A minibinder against a bacterial putative ATP-dependent zinc protease domain

Let us begin with the surface that the binder covers: an exposed strand, a short helix beside it, and the loops around them. This patch mixes hydrophobic and charged side chains, and it belongs to our target, a putative ATP-dependent zinc protease domain-containing protein from bacteria. Facing it is a minibinder of 63 residues.

Here is the target: MKPKKLADKKAKLVIGRSETVDFPDLGLSEIDAKIDTGAYSTAIHAHKIWIEEIDEKVYLNFELLDPQKEKYRKLTIRTANFYQKNVRSSNGRIEKRYMIKTKMTLGGRRRTTDLSLTNRGKMKYPVLVGRKFLKKGYLVDVSKSYTTSK

And here is the starting binder: MSFILEITVKLNGETVIAIVDRDKKSVKVPSNFKSETEYIDKGKKITQILRKGKEKQKFIFQK

The two are predicted to dock like this:
């Protein structure tokens, strides 16, 4: 029996329980993230979220991250490209959240992700990266953190 | 229809509304802001930087 030659594929990247991520289309970089295998969906803290109708078009508006942080810079985003979805949080409760699609970079690898917007007030990590994103190309070593900053 | 984000950013006391088009990989700003804008096209990336004083807002697109 001949050994099978494995096809060249991008190897799975080992990451820690905490990393930084970028959202290049939103103008955000080096945002602290919890790698949260207990959550399916990826989420970002939005301290304000509201709907506006302008000229018969419906827009989602949001301001991301925590205004109490030292390096906070107000960034108000408005888009017509959004949807709502029922999302189960890590504590099991189901809530309806506004969702957008945007690029996210983790460990130098960039892919489009669904991103739920939620106001979580006192979060240590403004971003939670869920299994939907992680299942393609990542292994999580819970003993490590910030391994992708090298 | 393109994916459009309107991003309001405050840079060094000045408010600017940037129109980010994900499909066209572009950022548009009001014409009166253009002297504070850098456009960088390097390899597989396009970067646009909005700058006012010490503060900047960077947008990066994959070609």
């Amino acid at each position: 029996m001949k050994p099978k030659k494995l096809a060249d594929k991008k190897a799975k990247l080992v990451i820690g329980r905490s990393e930084t991520v970028d959202f290049p289309d939103l103008g955000l970089s080096e945002i602290d993230a919890k790698i949260d295998t207990g959550a399916y969906s990826t989420a970002i803290h939005a301290h304000k979220i509201w709907i506006e109708e302008i000229d018969e078009k419906v827009y989602l508006n949001f301001e991301l991250l925590d205004p109490q942080k030292e390096k906070y810079r107000k960034l108000t985003i408005r888009t017509a490209n959004f949807y709502q979805k029922n999302v189960r949080s890590s504590n099991g409760r189901i809530e309806k959240r506004y969702m957008i699609k945007t690029k996210m970079t983790l460990g130098g690898r960039r892919r489009t992700t669904d991103l739920s917007l939620t106001n979580r007030g006192k979060m240590k990590y403004p971003v939670l990266v869920g299994r939907k994103f992680l299942k393609k190309g990542y292994l999580v070593d819970v003993s490590k953190s910030y391994t992708t900053s090298k | 229809m393109s994916f459009i984000l309107e991003i309001t950013v405050k840079l060094n006391g000045e408010t600017v509304i940037a129109i980010v088009d994900r499909d066209k990989k572009s950022v548009k700003v009001p014409s009166n802001f253009k002297s504070e804008t850098e456009y960088i096209d390097k390899g597989k990336k396009i970067t646009q930087i909005l700058r006012k004083g010490k503060e900047k807002q960077k947008f990066i697109f994959q070609k």

Every structure and every change in binding comes from a computer's assessment of each variant's interface, and none is measured. Each mutant makes one substitution in the binder, starting from the best design so far.

Mutant 1. We start with T8I, in the binder's first strand. The starting design cannot be placed reliably on the target, so we cannot say what T8 touches. In the T8I variant, predicted recognition of the target is poorer than in the starting design. The mutant's placement is uncertain too, leaving no contacts to explain the drop.

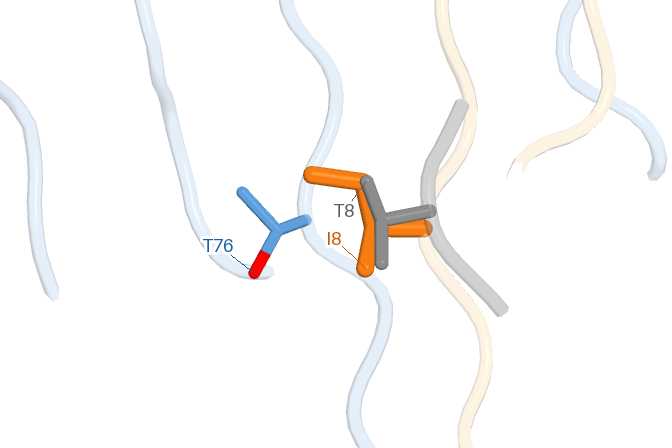
T8I near target T76, with the old side chain in gray, the new one in orange and the target in blue. Throughout, dashed lines are the polar contacts of just the one model drawn; the text goes by what most predictions agree on, which may be fewer bonds.

Mutant 2. L5A trims a leucine in the same strand, whose partners are likewise unknown. In the presence of L5A, modelled binding appears diminished. There is still no dependable complex to inspect, though losing hydrophobic surface could cost either the fold or the interface.

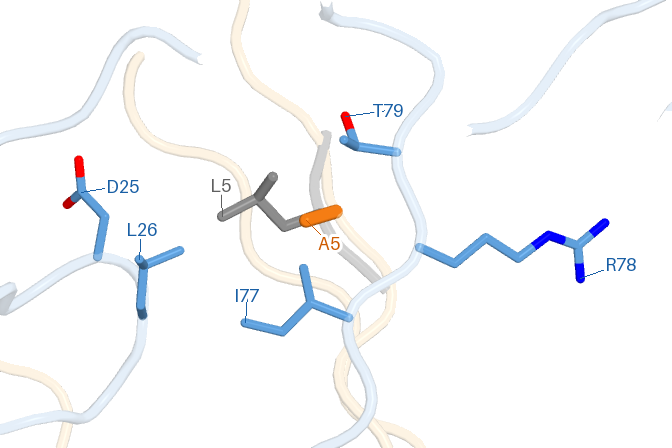
L5A with target D25, L26, I77, R78 and T79.

Mutant 3. Over in the sixth strand, Q57R puts a positive charge in place of a glutamine with no assignable contacts. After Q57R, the binder is predicted to hold the target more loosely than the starting design does. Its position remains unresolved, and so does the reason.

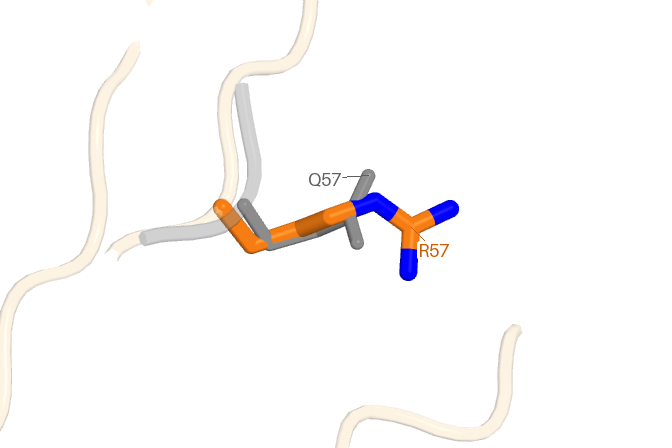
Q57R, with the old binder laid onto the new pose and no target residue close enough to draw.

Mutant 4. V9R replaces a small hydrophobic residue in the first strand, again without known partners, with a long, charged one. Under V9R, the computed affinity moves downward. The position may prefer a compact nonpolar group, but without a trustworthy pose that is a guess.

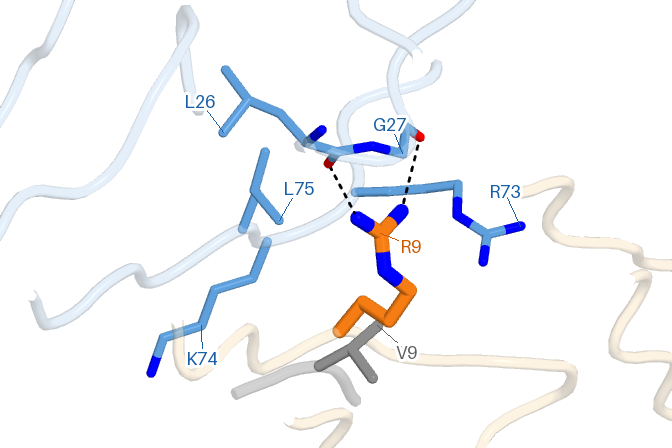
V9R with target L26, G27, R73, K74 and L75.

Mutant 5. F3V shrinks a loop phenylalanine near the binder's N-terminus, whose contacts we also cannot assign. In the F3V variant, predicted recognition is about equal to that of the starting design. The binder still has no settled place on the target, and we keep the starting sequence.

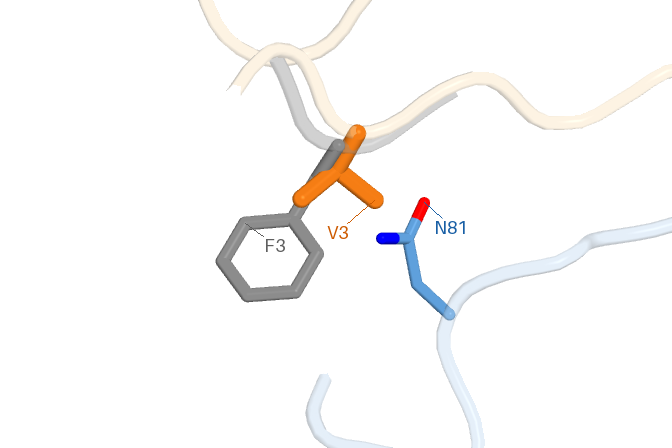
F3V beside target N81.

Mutant 6. Q57M exchanges the sixth-strand glutamine, its partners still undefined, for a nonpolar side chain of similar length. With Q57M present, modelled binding appears greatly enhanced. Now we have an interface to read: M57 rests against target G27, R73 and L75. Glycine leaves room, while leucine and the stem of arginine offer hydrocarbon, so a flexible methionine plausibly fits here better than polar glutamine or charged arginine. We carry Q57M forward.

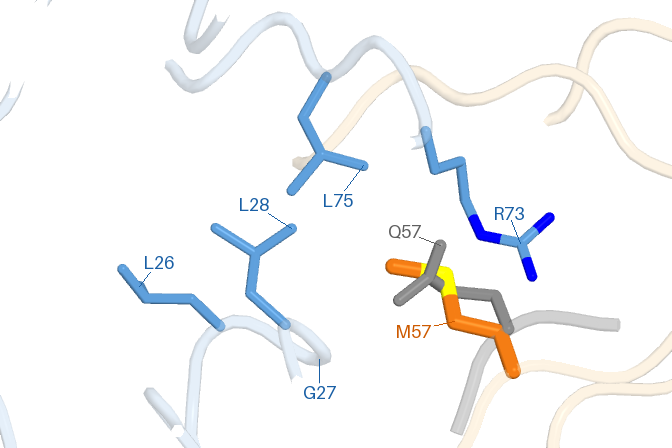
Q57M with target L26, G27, L28, R73 and L75.

Mutant 7. F3D puts a small acid where the phenylalanine only grazes target N81. After F3D, the binder is expected to hold on more tightly than the best design so far. D3 hydrogen-bonds to N81, and elsewhere binder M1 now meets target K57 and binder L5 meets target I77. A likely reading is that the polar contact steadies this end of the chain. F3D joins Q57M in the best design so far.

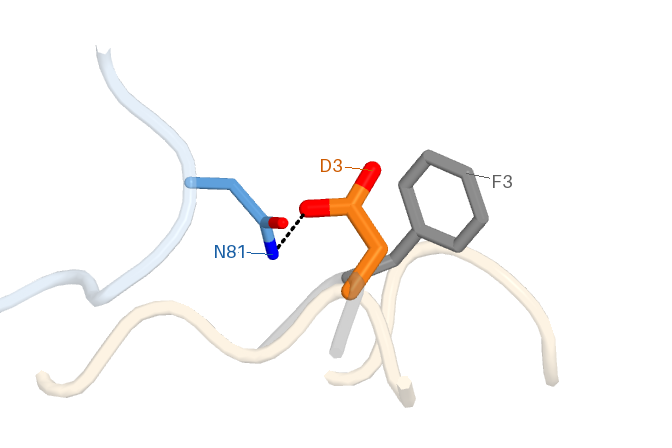
F3D beside target N81.

Mutant 8. I7S changes a first-strand isoleucine that nestles among target L26, L75 and I77. Under I7S, the predicted affinity falls steeply, and the binder can no longer be placed with confidence. Serine is probably too small and too polar to cover this hydrophobic patch between the target's helix and strand.

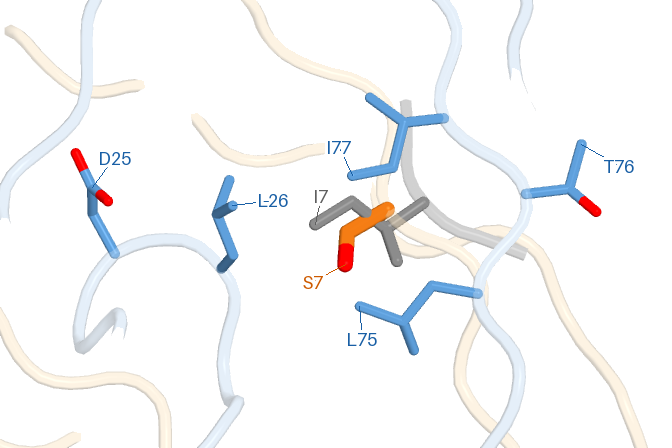
I7S laid onto the earlier design's pose, with target D25, L26, L75, T76 and I77.

Mutant 9. D3N keeps the shape of the aspartate that hydrogen-bonds to target N81, but removes its charge. In the D3N variant, computed recognition is far poorer than in the best design so far, and no reliable pose remains. Asparagine can form hydrogen bonds too, so we may infer that the charged carboxylate matters, perhaps as a stronger acceptor or through attraction to this lysine- and arginine-rich target.

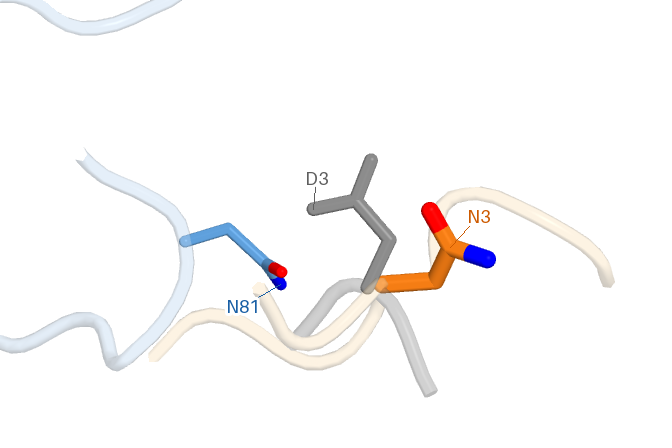
D3N laid onto the earlier design's pose, beside target N81.

Mutant 10. V9W brings a large ring to a position where valine lies against target R73 and L75. In the presence of V9W, predicted binding appears diminished. Tryptophan keeps both partners, and binder I60 and Q62 gain packing against target P24 and R110, respectively. But binder L5 loses target I77, L11 loses R73, and F61 loses D25. The bulk seems to shift the binder, and together with V9R this suggests a site for something compact.

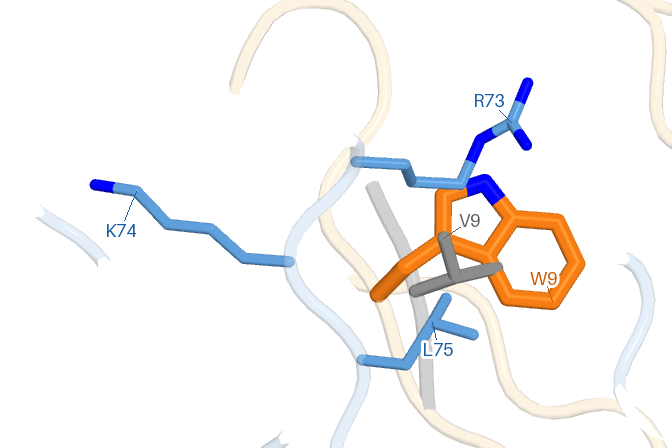
V9W with target R73, K74 and L75.

Mutant 11. K58H replaces a sixth-strand lysine that makes only glancing contact with target P24 and G27. After K58H, the binder is predicted to hold on far more loosely than the best design so far, and its placement becomes uncertain. Such faint contacts do not explain so large an effect.

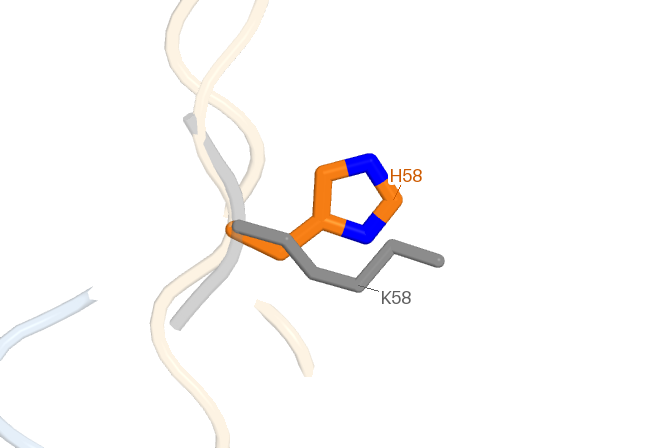
K58H laid onto the earlier design's pose, with no target residue close enough to draw.

Mutant 12. M57F puts an aromatic ring in place of the methionine, which at this point lies against target G27 and L75. Under M57F, the computed affinity moves downward. The ring touches both of those and R73, and binder Q62 reaches target R110, but binder L5 and F61 part from target I77 and D25. Hydrophobicity alone is apparently not enough, as a rigid ring may fit only by displacing other parts of the interface.

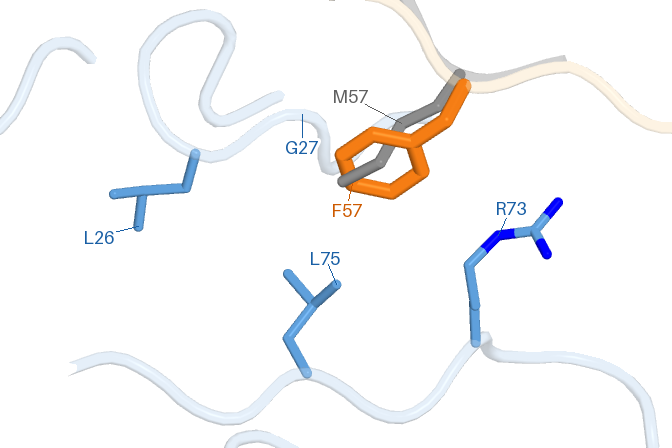
M57F with target L26, G27, R73 and L75.

Mutant 13. E55R reverses the charge of a sixth-strand glutamate that just brushes target R73. In the E55R variant, predicted recognition is much poorer than in the best design so far. The arginine skims target Q68 and K71, while binder M1, L5 and F61 lose their packing on the target. Repulsion from this positively charged target loop is a reasonable suspect.

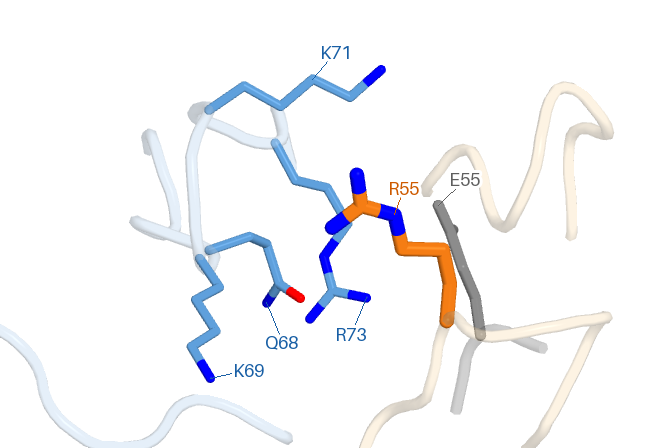
E55R with target Q68, K69, K71 and R73.

Mutant 14. L11D places an acid in the first strand, where leucine leans on target R73. With L11D present, modelled binding appears sharply diminished. You might imagine a salt bridge, but D11 finds no lasting partner on the target, and binder L5 and F61 lose their contacts as well. From this position, R73 seems to serve as a packing surface, which a short, charged side chain cannot use.

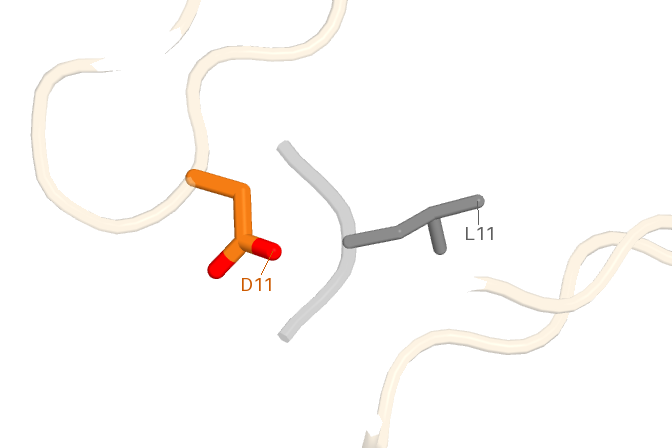
L11D, with the old binder laid onto the new pose and no target residue close enough to draw.

Mutant 15. F61Y adds a hydroxyl to the sixth-strand ring that sits against target D25. After F61Y, the binder's predicted grip is far looser than that of the best design so far, and there is no dependable pose. The hydroxyl may crowd its neighbours or be costly to bury, but we have no new contacts to tell us which.

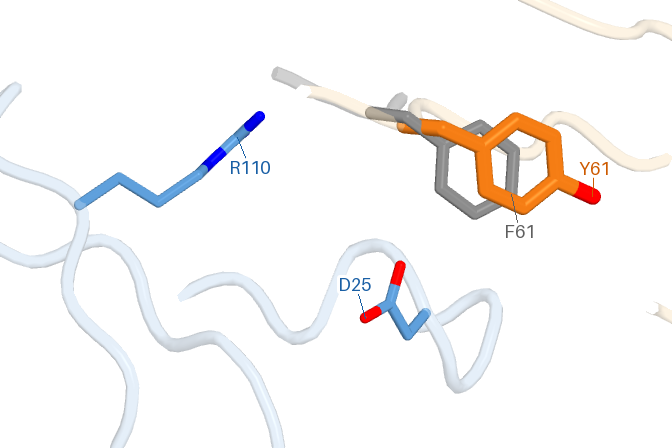
F61Y with target D25 and R110.

Mutant 16. K45Y takes us to the fifth strand, where the lysine has no consistent contact with the target. Under K45Y, the computed affinity moves upward. The tyrosine only grazes target R110, hardly enough to account for the gain. Removing a positive charge near that arginine may help, as may tyrosine's preference for strands. We carry K45Y forward.

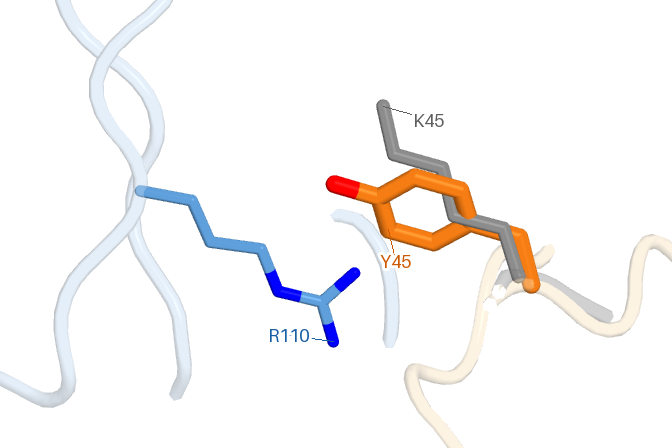
K45Y near target R110.

Mutant 17. E6N alters a first-strand glutamate that lies against target R78 and pairs with it backbone to backbone. In the E6N variant, predicted recognition is far poorer than in the best design so far, and the binder's position is no longer well defined. Asparagine is shorter, uncharged and less at home in a strand, so it could weaken both the pairing and the attraction to the arginine.

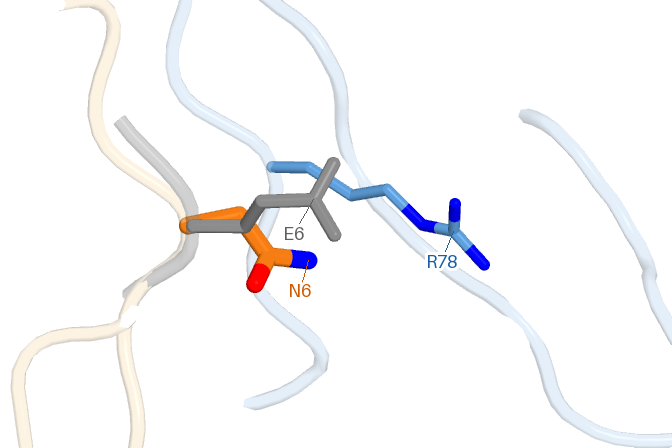
E6N laid onto the earlier design's pose, beside target R78.

The best design overall is therefore mutant 16, which combines F3D, K45Y and Q57M. It is predicted to bind far better than the starting design, and its interface is modelled with confidence.

Here is its sequence: MSDILEITVKLNGETVIAIVDRDKKSVKVPSNFKSETEYIDKGKYITQILRKGKEKMKFIFQK

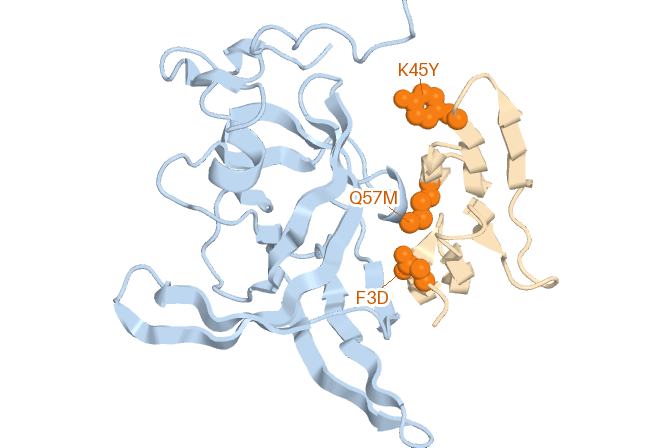
The final complex, with the target in pale blue, the binder in pale orange, and the side chains of F3D, K45Y and Q57M as orange spheres.

So what does this target want? The predictions favor a binder that pairs a strand with the target's own. Binder E6 and T8 form backbone hydrogen bonds with target R78 and T76, and the backbones of binder I4 and S2 continue the seam to target T79 and N81. On the helix side, the backbone of binder I60 bonds to target P24 and R110, and binder R22 makes a salt bridge with target D25, though no mutant tests either position.

Around that frame, the predictions favor hydrophobic side chains of closely matched size. In the binder, that means leucine at 5 and 11, isoleucine at 7, a compact valine at 9, a flexible methionine at 57 and phenylalanine at 61. Together with the untested F59, these cover target D25 to G27, R73, L75 and I77. Acids are favored at binder positions 3, 6 and 55, and tyrosine over lysine at 45.

What the predictions disfavor in the binder is a small or polar replacement at 5, 7 or 11, added bulk at 9, 57 or 61, asparagine at 3 or 6, and arginine at 9, 55 or 57, near the target's basic loop. Positive charge has to be judged site by site, though, because binder K58, which scarcely meets the target, is strongly preferred to histidine.